The target was a polyhydroxyalkanoic acid system protein from Thermotogae. Its site was a largely hydrophobic patch, formed by a stretch of helix and loop beside the start of a strand, and the binder was an antibody Fv. All structures and binding outcomes here were computed predictions, not measurements.

Target sequence: MKELSVIIEHTLGIEEAIKRLNKKIEELKSEYEGKFALDSTWEDDSLRFRLKAAGMKTEGSVKFADSTVTLSGKLPLTLAAFRGRIESTLRAELLKVLCDCD

Starting Fv: VH: QVQLQESGPGLVKPSQTLSLTCSFSGFSLPEGFILIGWIRQPSGKGLEWLAHINADDYKAYNPSLKSRLTISKDTSKNQVSLKITSVTAADTAVYFCARFLLVQPEENSWGQGTLVTVSS VL: DIQMTQSTSSLSASVGDRVTITCRASQSVGNYLNWYQQKPGKAVKLLIYWASNLQSGVPSRFSGSGSGTDYTLTISSLQQEDFATYFCQQWYTTPYTFGQGTKLEIK

This is the structural model for those sequences.
């Protein structure tokens, strides 16, 4: 397993950041029902998760702070070749969720 | 519909550089989690993975051969090439290119292979 | 590097027999294991992916099982077209590695 980490700066404050990410997670669960299995548990300001999709398993956490959100995870060794694309996609999607732009 | 075709010199003299080209059709390299790899098989022997490359120019090589191998791609021509320097008789083999899809391994496919003989 | 061992290099059998081919990895490969069939003059054919999933178009007499380090390909009732060389491949980590192959021959 390779470690992957994406850090996003934001101006929302911790409560709003958590609210937006929870909303996005519920939208994804509804939109892709039956396409993946996601288990998650809160530990203080961190959301721990286990994800299974396409026969691959991964786990990680999302840590929330007043001005940052940090996604940390274990990337299956087989996906090491695509680490850059995965990180860029995650960064872009998190920026959309945490953007203070309307 | 998916096709991979190897081409190579057939005969190469010792100490020269072996150049192979994989031409593929029915897909494009940026689509999905695709690796194009090279595998070789000496006559009557096992298979040896040599290298692979993806659309983002990520490359991996067999450590036992890494100093002699160079993999490259030309996305506009749907081609992936392999060079092996300083060849010896031990490099005589059938060389295959293959498409490996990490998320959809049921879609993996291999070329027919091309024989390369290293001889004086 | 992960070594893949097929302890039997050649196996003789008759049509109708049940055949078992084994593959052992030097460390766990997490079911990142495929089985292939190779015949002279033919393209290499995928039979089993993710250790146990039967590829589309492959007869149901073929099956894969195992986990961790020990994996098995089974042909429940051997047919004339099944005489070929069979090999496993791990794709858990690079270098990707293959078993030495098991050649299945007519008895």
């Amino acid at each position: 397993m390779k470690e992957l980490s994406v850090i996003i700066e934001h101006t929302l404050g911790i409560e709003e950041a958590i609210k937006r990410l929870n909303k996005k997670i519920e939208e994804l669960k509804s939109e892709y029902e039956g396409k993946f299995a996601l288990d998650s548990t809160w530990e203080d300001d961190s959301l721990r998760f286990r994800l299974k999709a396409a026969g691959m398993k991964t786990e990680g956490s999302v840590k929330f702070a007043d001005s940052t959100v940090t996604l940390s995870g274990k990337l299956p060794l087989t996906l090491a070749a695509f680490r850059g694309r995965i990180e860029s996609t995650l960064r872009a999607e998190l920026l959309k969720v945490l953007c203070d732009c309307d | 519909q998916v096709q991979l075709q190897e081409s190579g010199p057939g005969l190469v003299k010792p100490s020269q550089t072996l150049s192979l080209t994989c031409s593929f059709s029915g897909f494009s390299l940026p689509e999905g989690f695709i690796l194009i790899g090279w595998i070789r098989q000496p006559s009557g022997k096992g298979l040896e993975w040599l290298a692979h490359i993806n659309a983002d120019d990520y490359k991996a090589y067999n450590p036992s051969l890494k100093s002699r191998l160079t993999i490259s791609k030309d996305t506009s021509k749907n081609q992936v090439s392999l060079k092996i320097t300083s060849v010896t008789a031990a490099d005589t083999a059938v060389y295959f290119c293959a498409r490996f899809l990490l998320v959809q391994p049921e879609e993996n496919s291999w070329g027919q292979g091309t024989l390369v003989t290293v001889s004086s | 590097d992960i070594q893949m061992t097929q302890s039997t290099s050649s196996l003789s059998a008759s049509v109708g027999d049940r055949v078992t081919i084994t593959c052992r990895a030097s460390q766990s490969v997490g079911n990142y294991l495929n089985w292939y069939q190779q015949k002279p003059g033919k393209a290499v054919k995928l039979l089993i992916y993710w250790a146990s999933n039967l590829q589309s178009g492959v007869p149901s007499r073929f099956s894969g099982s195992g986990s961790g380090t020990d994996y098995t390909l089974t042909i429940s009732s051997l047919q004339q077209e099944d005489f070929a060389t069979y090999f496993c491949q791990q794709w858990y980590t690079t270098p990707y590695t293959f078993g030495q192959g098991t050649k299945l021959e007519i008895k």

Binder residues are marked HC (heavy chain) or LC (light chain) and numbered sequentially along each chain, while unmarked residues belong to the target. The site spanned Ala54 to Lys57 and much of Pro76 to Ile86. Each step made one replacement in the parent, the best design up to that point.

## Step 1: LC Tyr32 to Lys

Replacing LC Tyr32 with Lys greatly reduced predicted binding. This CDR-L1 ring had rested against target Thr78, and without it the Fv could not be placed with confidence. A flexible, charged chain was probably a poor substitute for a flat packing surface.

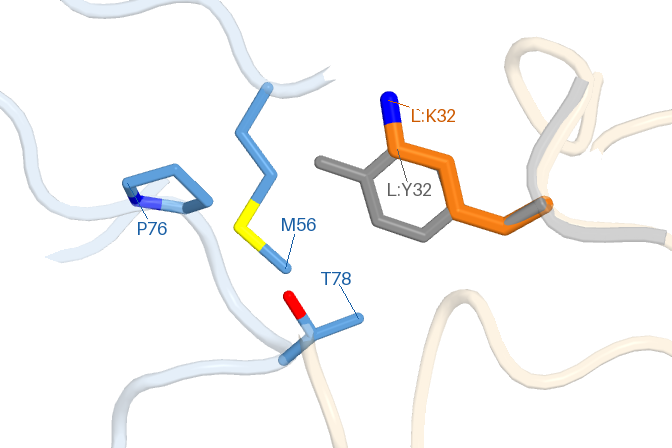
LC Tyr32 to Lys, laid onto the parent's pose, with the old side chain gray, the new one orange, and target Met56, Pro76 and Thr78 blue. Each close-up shows one of several predicted models, with close polar atoms joined by dashes; the text follows the consensus of the predictions, so the two can differ.

## Step 2: LC Gly30 to Asp

LC Gly30 to Asp ranked higher and became the parent. Neither residue made a steady contact with the target, so the contacts did not explain the gain. Asp may have restricted the flexibility of CDR-L1.

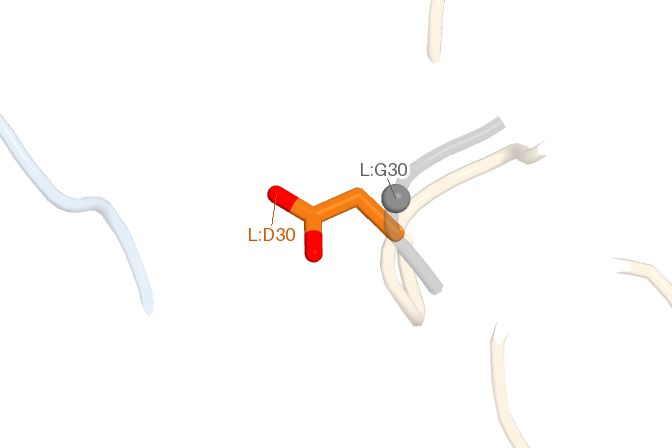
LC Gly30 to Asp, with no target residue near enough to draw.

## Step 3: HC Leu35 to Ile

Predicted binding was essentially unchanged by HC Leu35 to Ile, and the parent kept Leu. Both isomers touched target Phe82 from CDR-H1, suggesting that this hydrophobic contact tolerated either branching pattern.

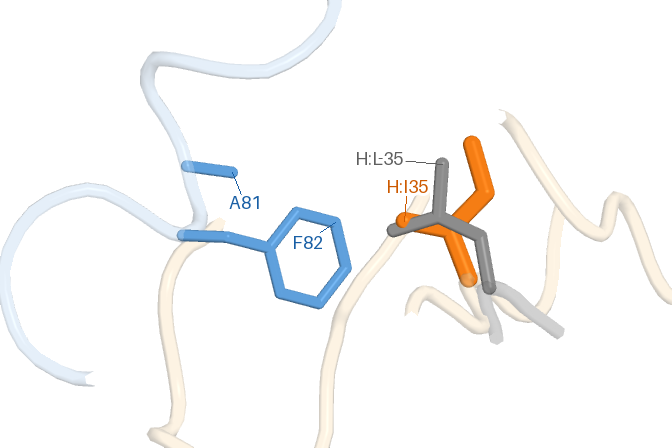
HC Leu35 to Ile beside target Ala81 and Phe82.

## Step 4: LC Thr93 to Asp

LC Thr93 to Asp improved predicted binding and was carried forward. This CDR-L3 position lay against target Leu77 before and after, while neighbouring LC Tyr92 lost its contact with that leucine. No new interaction appeared to account for the improvement.

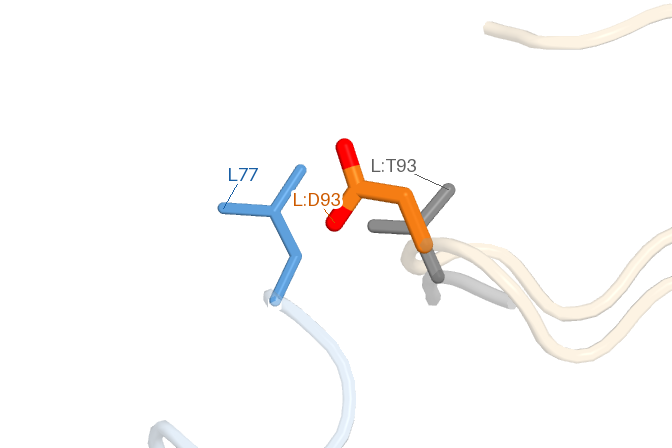
LC Thr93 to Asp next to target Leu77.

## Step 5: HC Asn54 to Thr

With HC Asn54 changed to Thr, the design ranked lower. In CDR-H2, Asn had hydrogen bonded to the backbone of target Ala81 and leaned on Phe82. Thr kept only the Phe82 contact, probably because its hydroxyl could not reach as far as the amide.

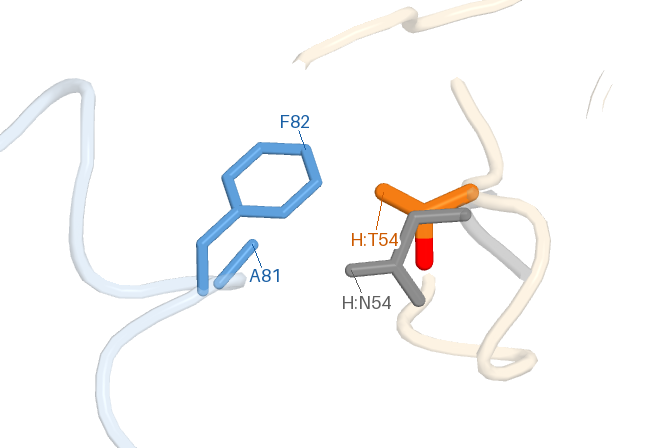
HC Asn54 to Thr with target Ala81 and Phe82.

## Step 6: HC Leu102 to Pro

Predicted binding improved with HC Leu102 to Pro, giving a new parent. Like Leu, Pro sat against target Thr78, Leu79 and Phe82. Nearby, HC Phe33 traded a contact with Leu79 for one with Arg85, and HC Val103 lost touch with Met56. Proline's ring restricts the backbone, so it may have steadied CDR-H3 while still covering the hydrophobic patch.

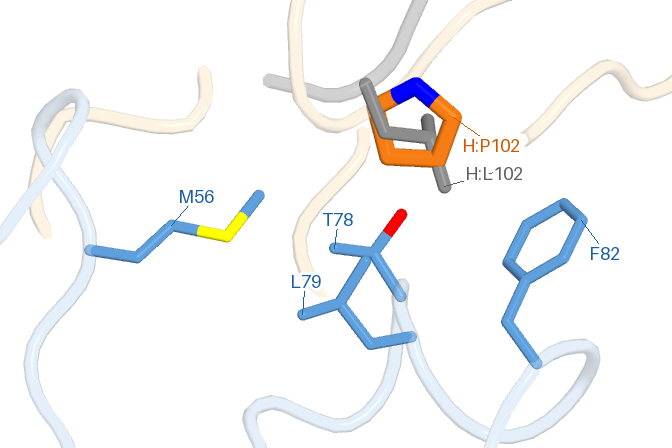
HC Leu102 to Pro among target Met56, Thr78, Leu79 and Phe82.

## Step 7: HC Tyr58 to Ala

HC Tyr58 to Ala ranked about level with the parent and was not kept. The CDR-H2 tyrosine had covered target Ala80 and Ala81, whereas alanine reached only Ala81. A hydrogen bond from the HC Pro30 backbone to Arg85 also disappeared. Apparently neither the ring nor that bond contributed much.

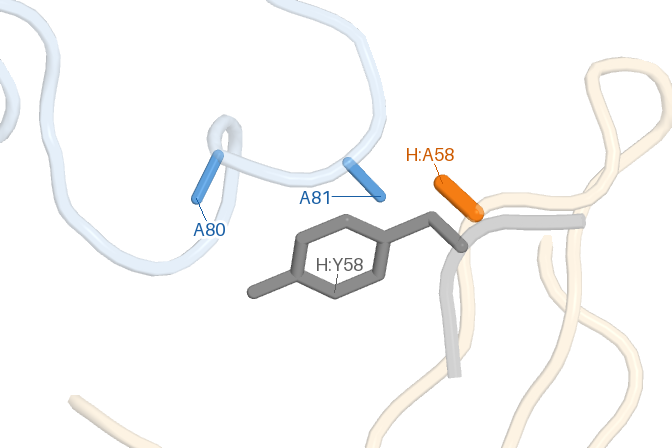
HC Tyr58 to Ala beside target Ala80 and Ala81.

## Step 8: HC Asp56 to Glu

Lengthening HC Asp56 to Glu left predicted binding about the same, so Asp stayed. Both acids formed a salt bridge from CDR-H2 to target Arg85, although the HC Pro30 backbone bond was lost with Glu. The charge pair seemed able to accommodate an extra methylene.

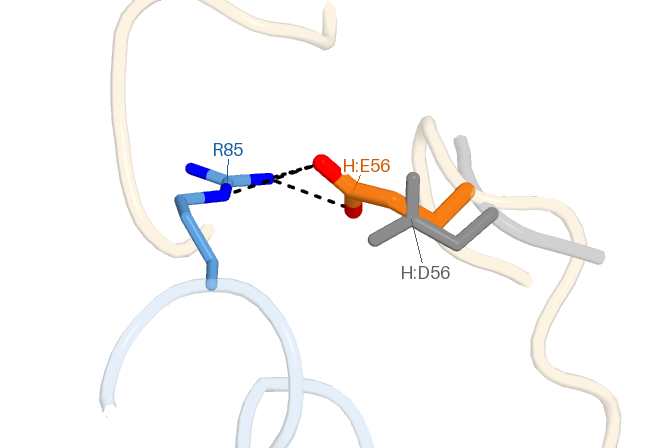
HC Asp56 to Glu with target Arg85.

## Step 9: LC Asp93 to Ser

LC Asp93 to Ser made little difference to the ranking, and the parent was retained. Ser touched target Leu77 just as Asp had. Negative charge was therefore an unlikely explanation for step 4; the position may instead have preferred a small residue without threonine's branch.

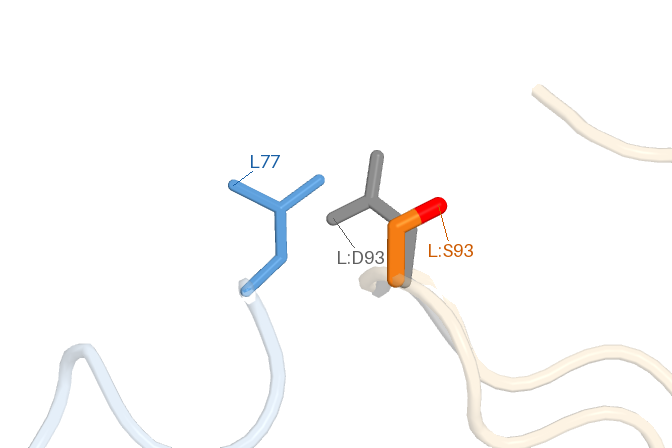
LC Asp93 to Ser next to target Leu77.

## Step 10: HC Asp56 to Pro

The design carrying HC Asp56 to Pro ranked far lower. Asp had paired with target Arg85, but the variant yielded no reliable binding arrangement. Proline removed both the charge and the backbone NH, and it may also have distorted CDR-H2.

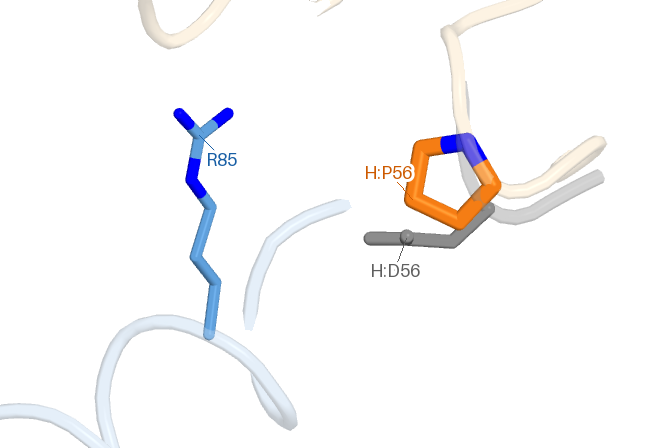
HC Asp56 to Pro, shown with target Arg85.

## Step 11: HC Tyr58 to Met

After HC Tyr58 to Met, predicted binding was roughly unchanged, and Tyr remained. Met contacted target Ala81 but not Ala80. The HC Pro30 bond to Arg85 and the LC Trp91 contact with Met56 were also lost. Together with step 7, this suggested a permissive position.

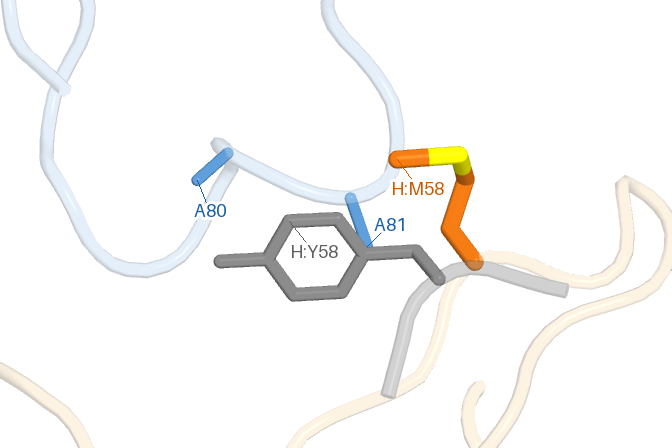
HC Tyr58 to Met near target Ala80 and Ala81.

## Step 12: LC Tyr32 to Trp

LC Tyr32 to Trp sharply reduced predicted binding. Trp kept the parent's contacts with target Met56 and Thr78 and added Pro76. HC Val103 reached Leu79 and the LC Tyr92 backbone bonded to Thr78, while LC Trp91 lost Met56. These mostly added contacts did not explain the drop. Since Lys also fared badly, the position may have needed tyrosine's particular size and shape.

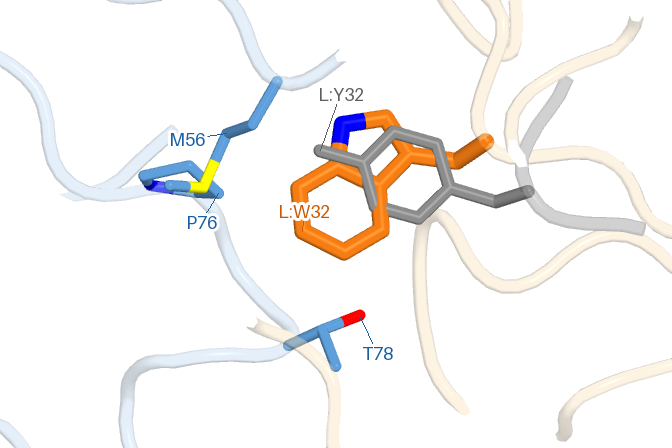
LC Tyr32 to Trp with target Met56, Pro76 and Thr78.

## Step 13: HC Phe33 to Ser

Changing HC Phe33 to Ser sent the design far down the ranking. The CDR-H1 ring had nestled against target Phe82, Arg85 and Ile86, and with Ser the placement of the Fv became uncertain. A small polar side chain presumably could not fill that mostly nonpolar space.

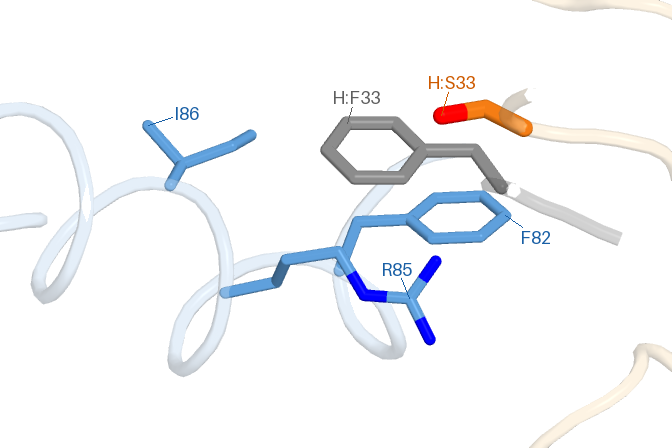
HC Phe33 to Ser, shown with target Phe82, Arg85 and Ile86.

## Step 14: HC Pro102 to Thr

HC Pro102 to Thr ranked below the parent. Thr still met target Thr78 and Leu79 but lost Phe82, and HC Phe33 switched back from Arg85 to Leu79. Leu and Pro had both reached Phe82, so the cost may have combined poorer hydrophobic coverage with the loss of proline's rigidity.

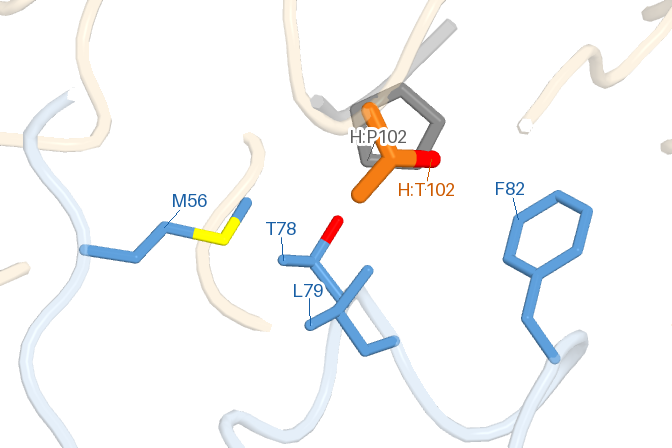
HC Pro102 to Thr among target Met56, Thr78, Leu79 and Phe82.

## Step 15: HC Asp56 to Tyr

Predicted binding was reduced by HC Asp56 to Tyr. The salt bridge to target Arg85 gave way to a hydrogen bond and packing against the same residue, and LC Trp91 lost Met56. With Glu tolerated and both neutral replacements penalized, negative charge appeared to matter here.

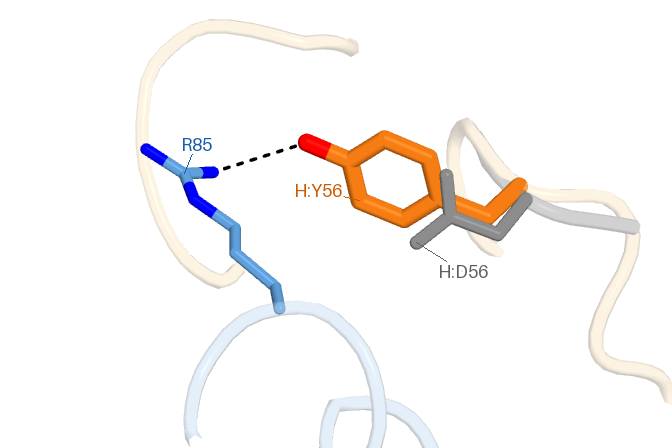
HC Asp56 to Tyr beside target Arg85.

## Step 16: LC Tyr96 to Thr

LC Tyr96 to Thr lowered the ranking. Tyr had hydrogen bonded from CDR-L3 to target Thr78, whereas Thr, probably too short, had no consistent partner. The HC Pro30 bond to Arg85 was lost as well. LC Trp50 gained packing against Ala54 and a hydrogen bond to its backbone, which evidently did not compensate.

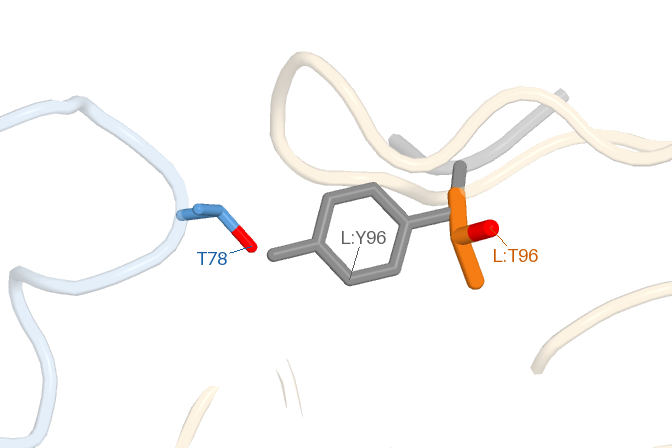
LC Tyr96 to Thr with target Thr78.

## The final design and what the target favored

The best design was the parent from step 6, which combined LC Gly30 to Asp, LC Thr93 to Asp and HC Leu102 to Pro. It ranked far higher than the start, and its interface was predicted with confidence.

Final Fv: VH: QVQLQESGPGLVKPSQTLSLTCSFSGFSLPEGFILIGWIRQPSGKGLEWLAHINADDYKAYNPSLKSRLTISKDTSKNQVSLKITSVTAADTAVYFCARFLPVQPEENSWGQGTLVTVSS VL: DIQMTQSTSSLSASVGDRVTITCRASQSVDNYLNWYQQKPGKAVKLLIYWASNLQSGVPSRFSGSGSGTDYTLTISSLQQEDFATYFCQQWYDTPYTFGQGTKLEIK

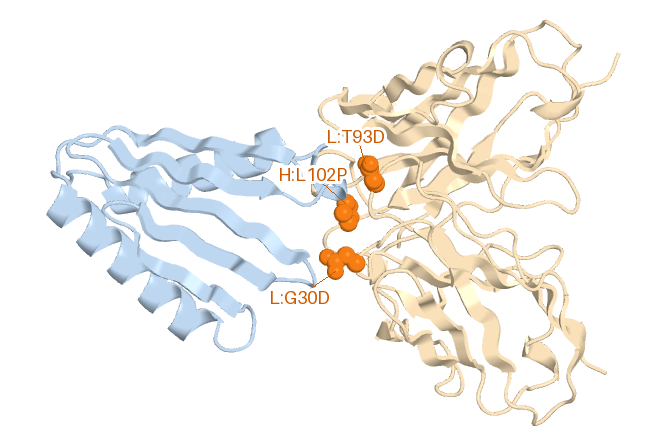
The whole final complex, with the target pale blue, the binder pale orange, and side chains that differ from the start as orange spheres.

Over target Leu79, Phe82 and Ile86, the predictions favored nonpolar cover: Phe at HC 33, Pro ahead of Leu or Thr at HC 102, and either Leu or Ile at HC 35. Around that patch they favored specific partners, namely an acid at HC 56 for Arg85, Asn at HC 54 for the Ala81 backbone, and tyrosines at LC 32 and LC 96 to pack against and hydrogen bond to Thr78, respectively. Asp at LC 30 and Asp or Ser at LC 93 were preferred for less clear reasons, while HC 58 accepted Tyr, Ala or Met.

The predictions ran most strongly against Ser at HC 33, Pro at HC 56, and Lys or Trp at LC 32. They also disfavored shortening the hydrogen-bonding side chains at HC 54 and LC 96, or exchanging the salt bridge for a neutral contact.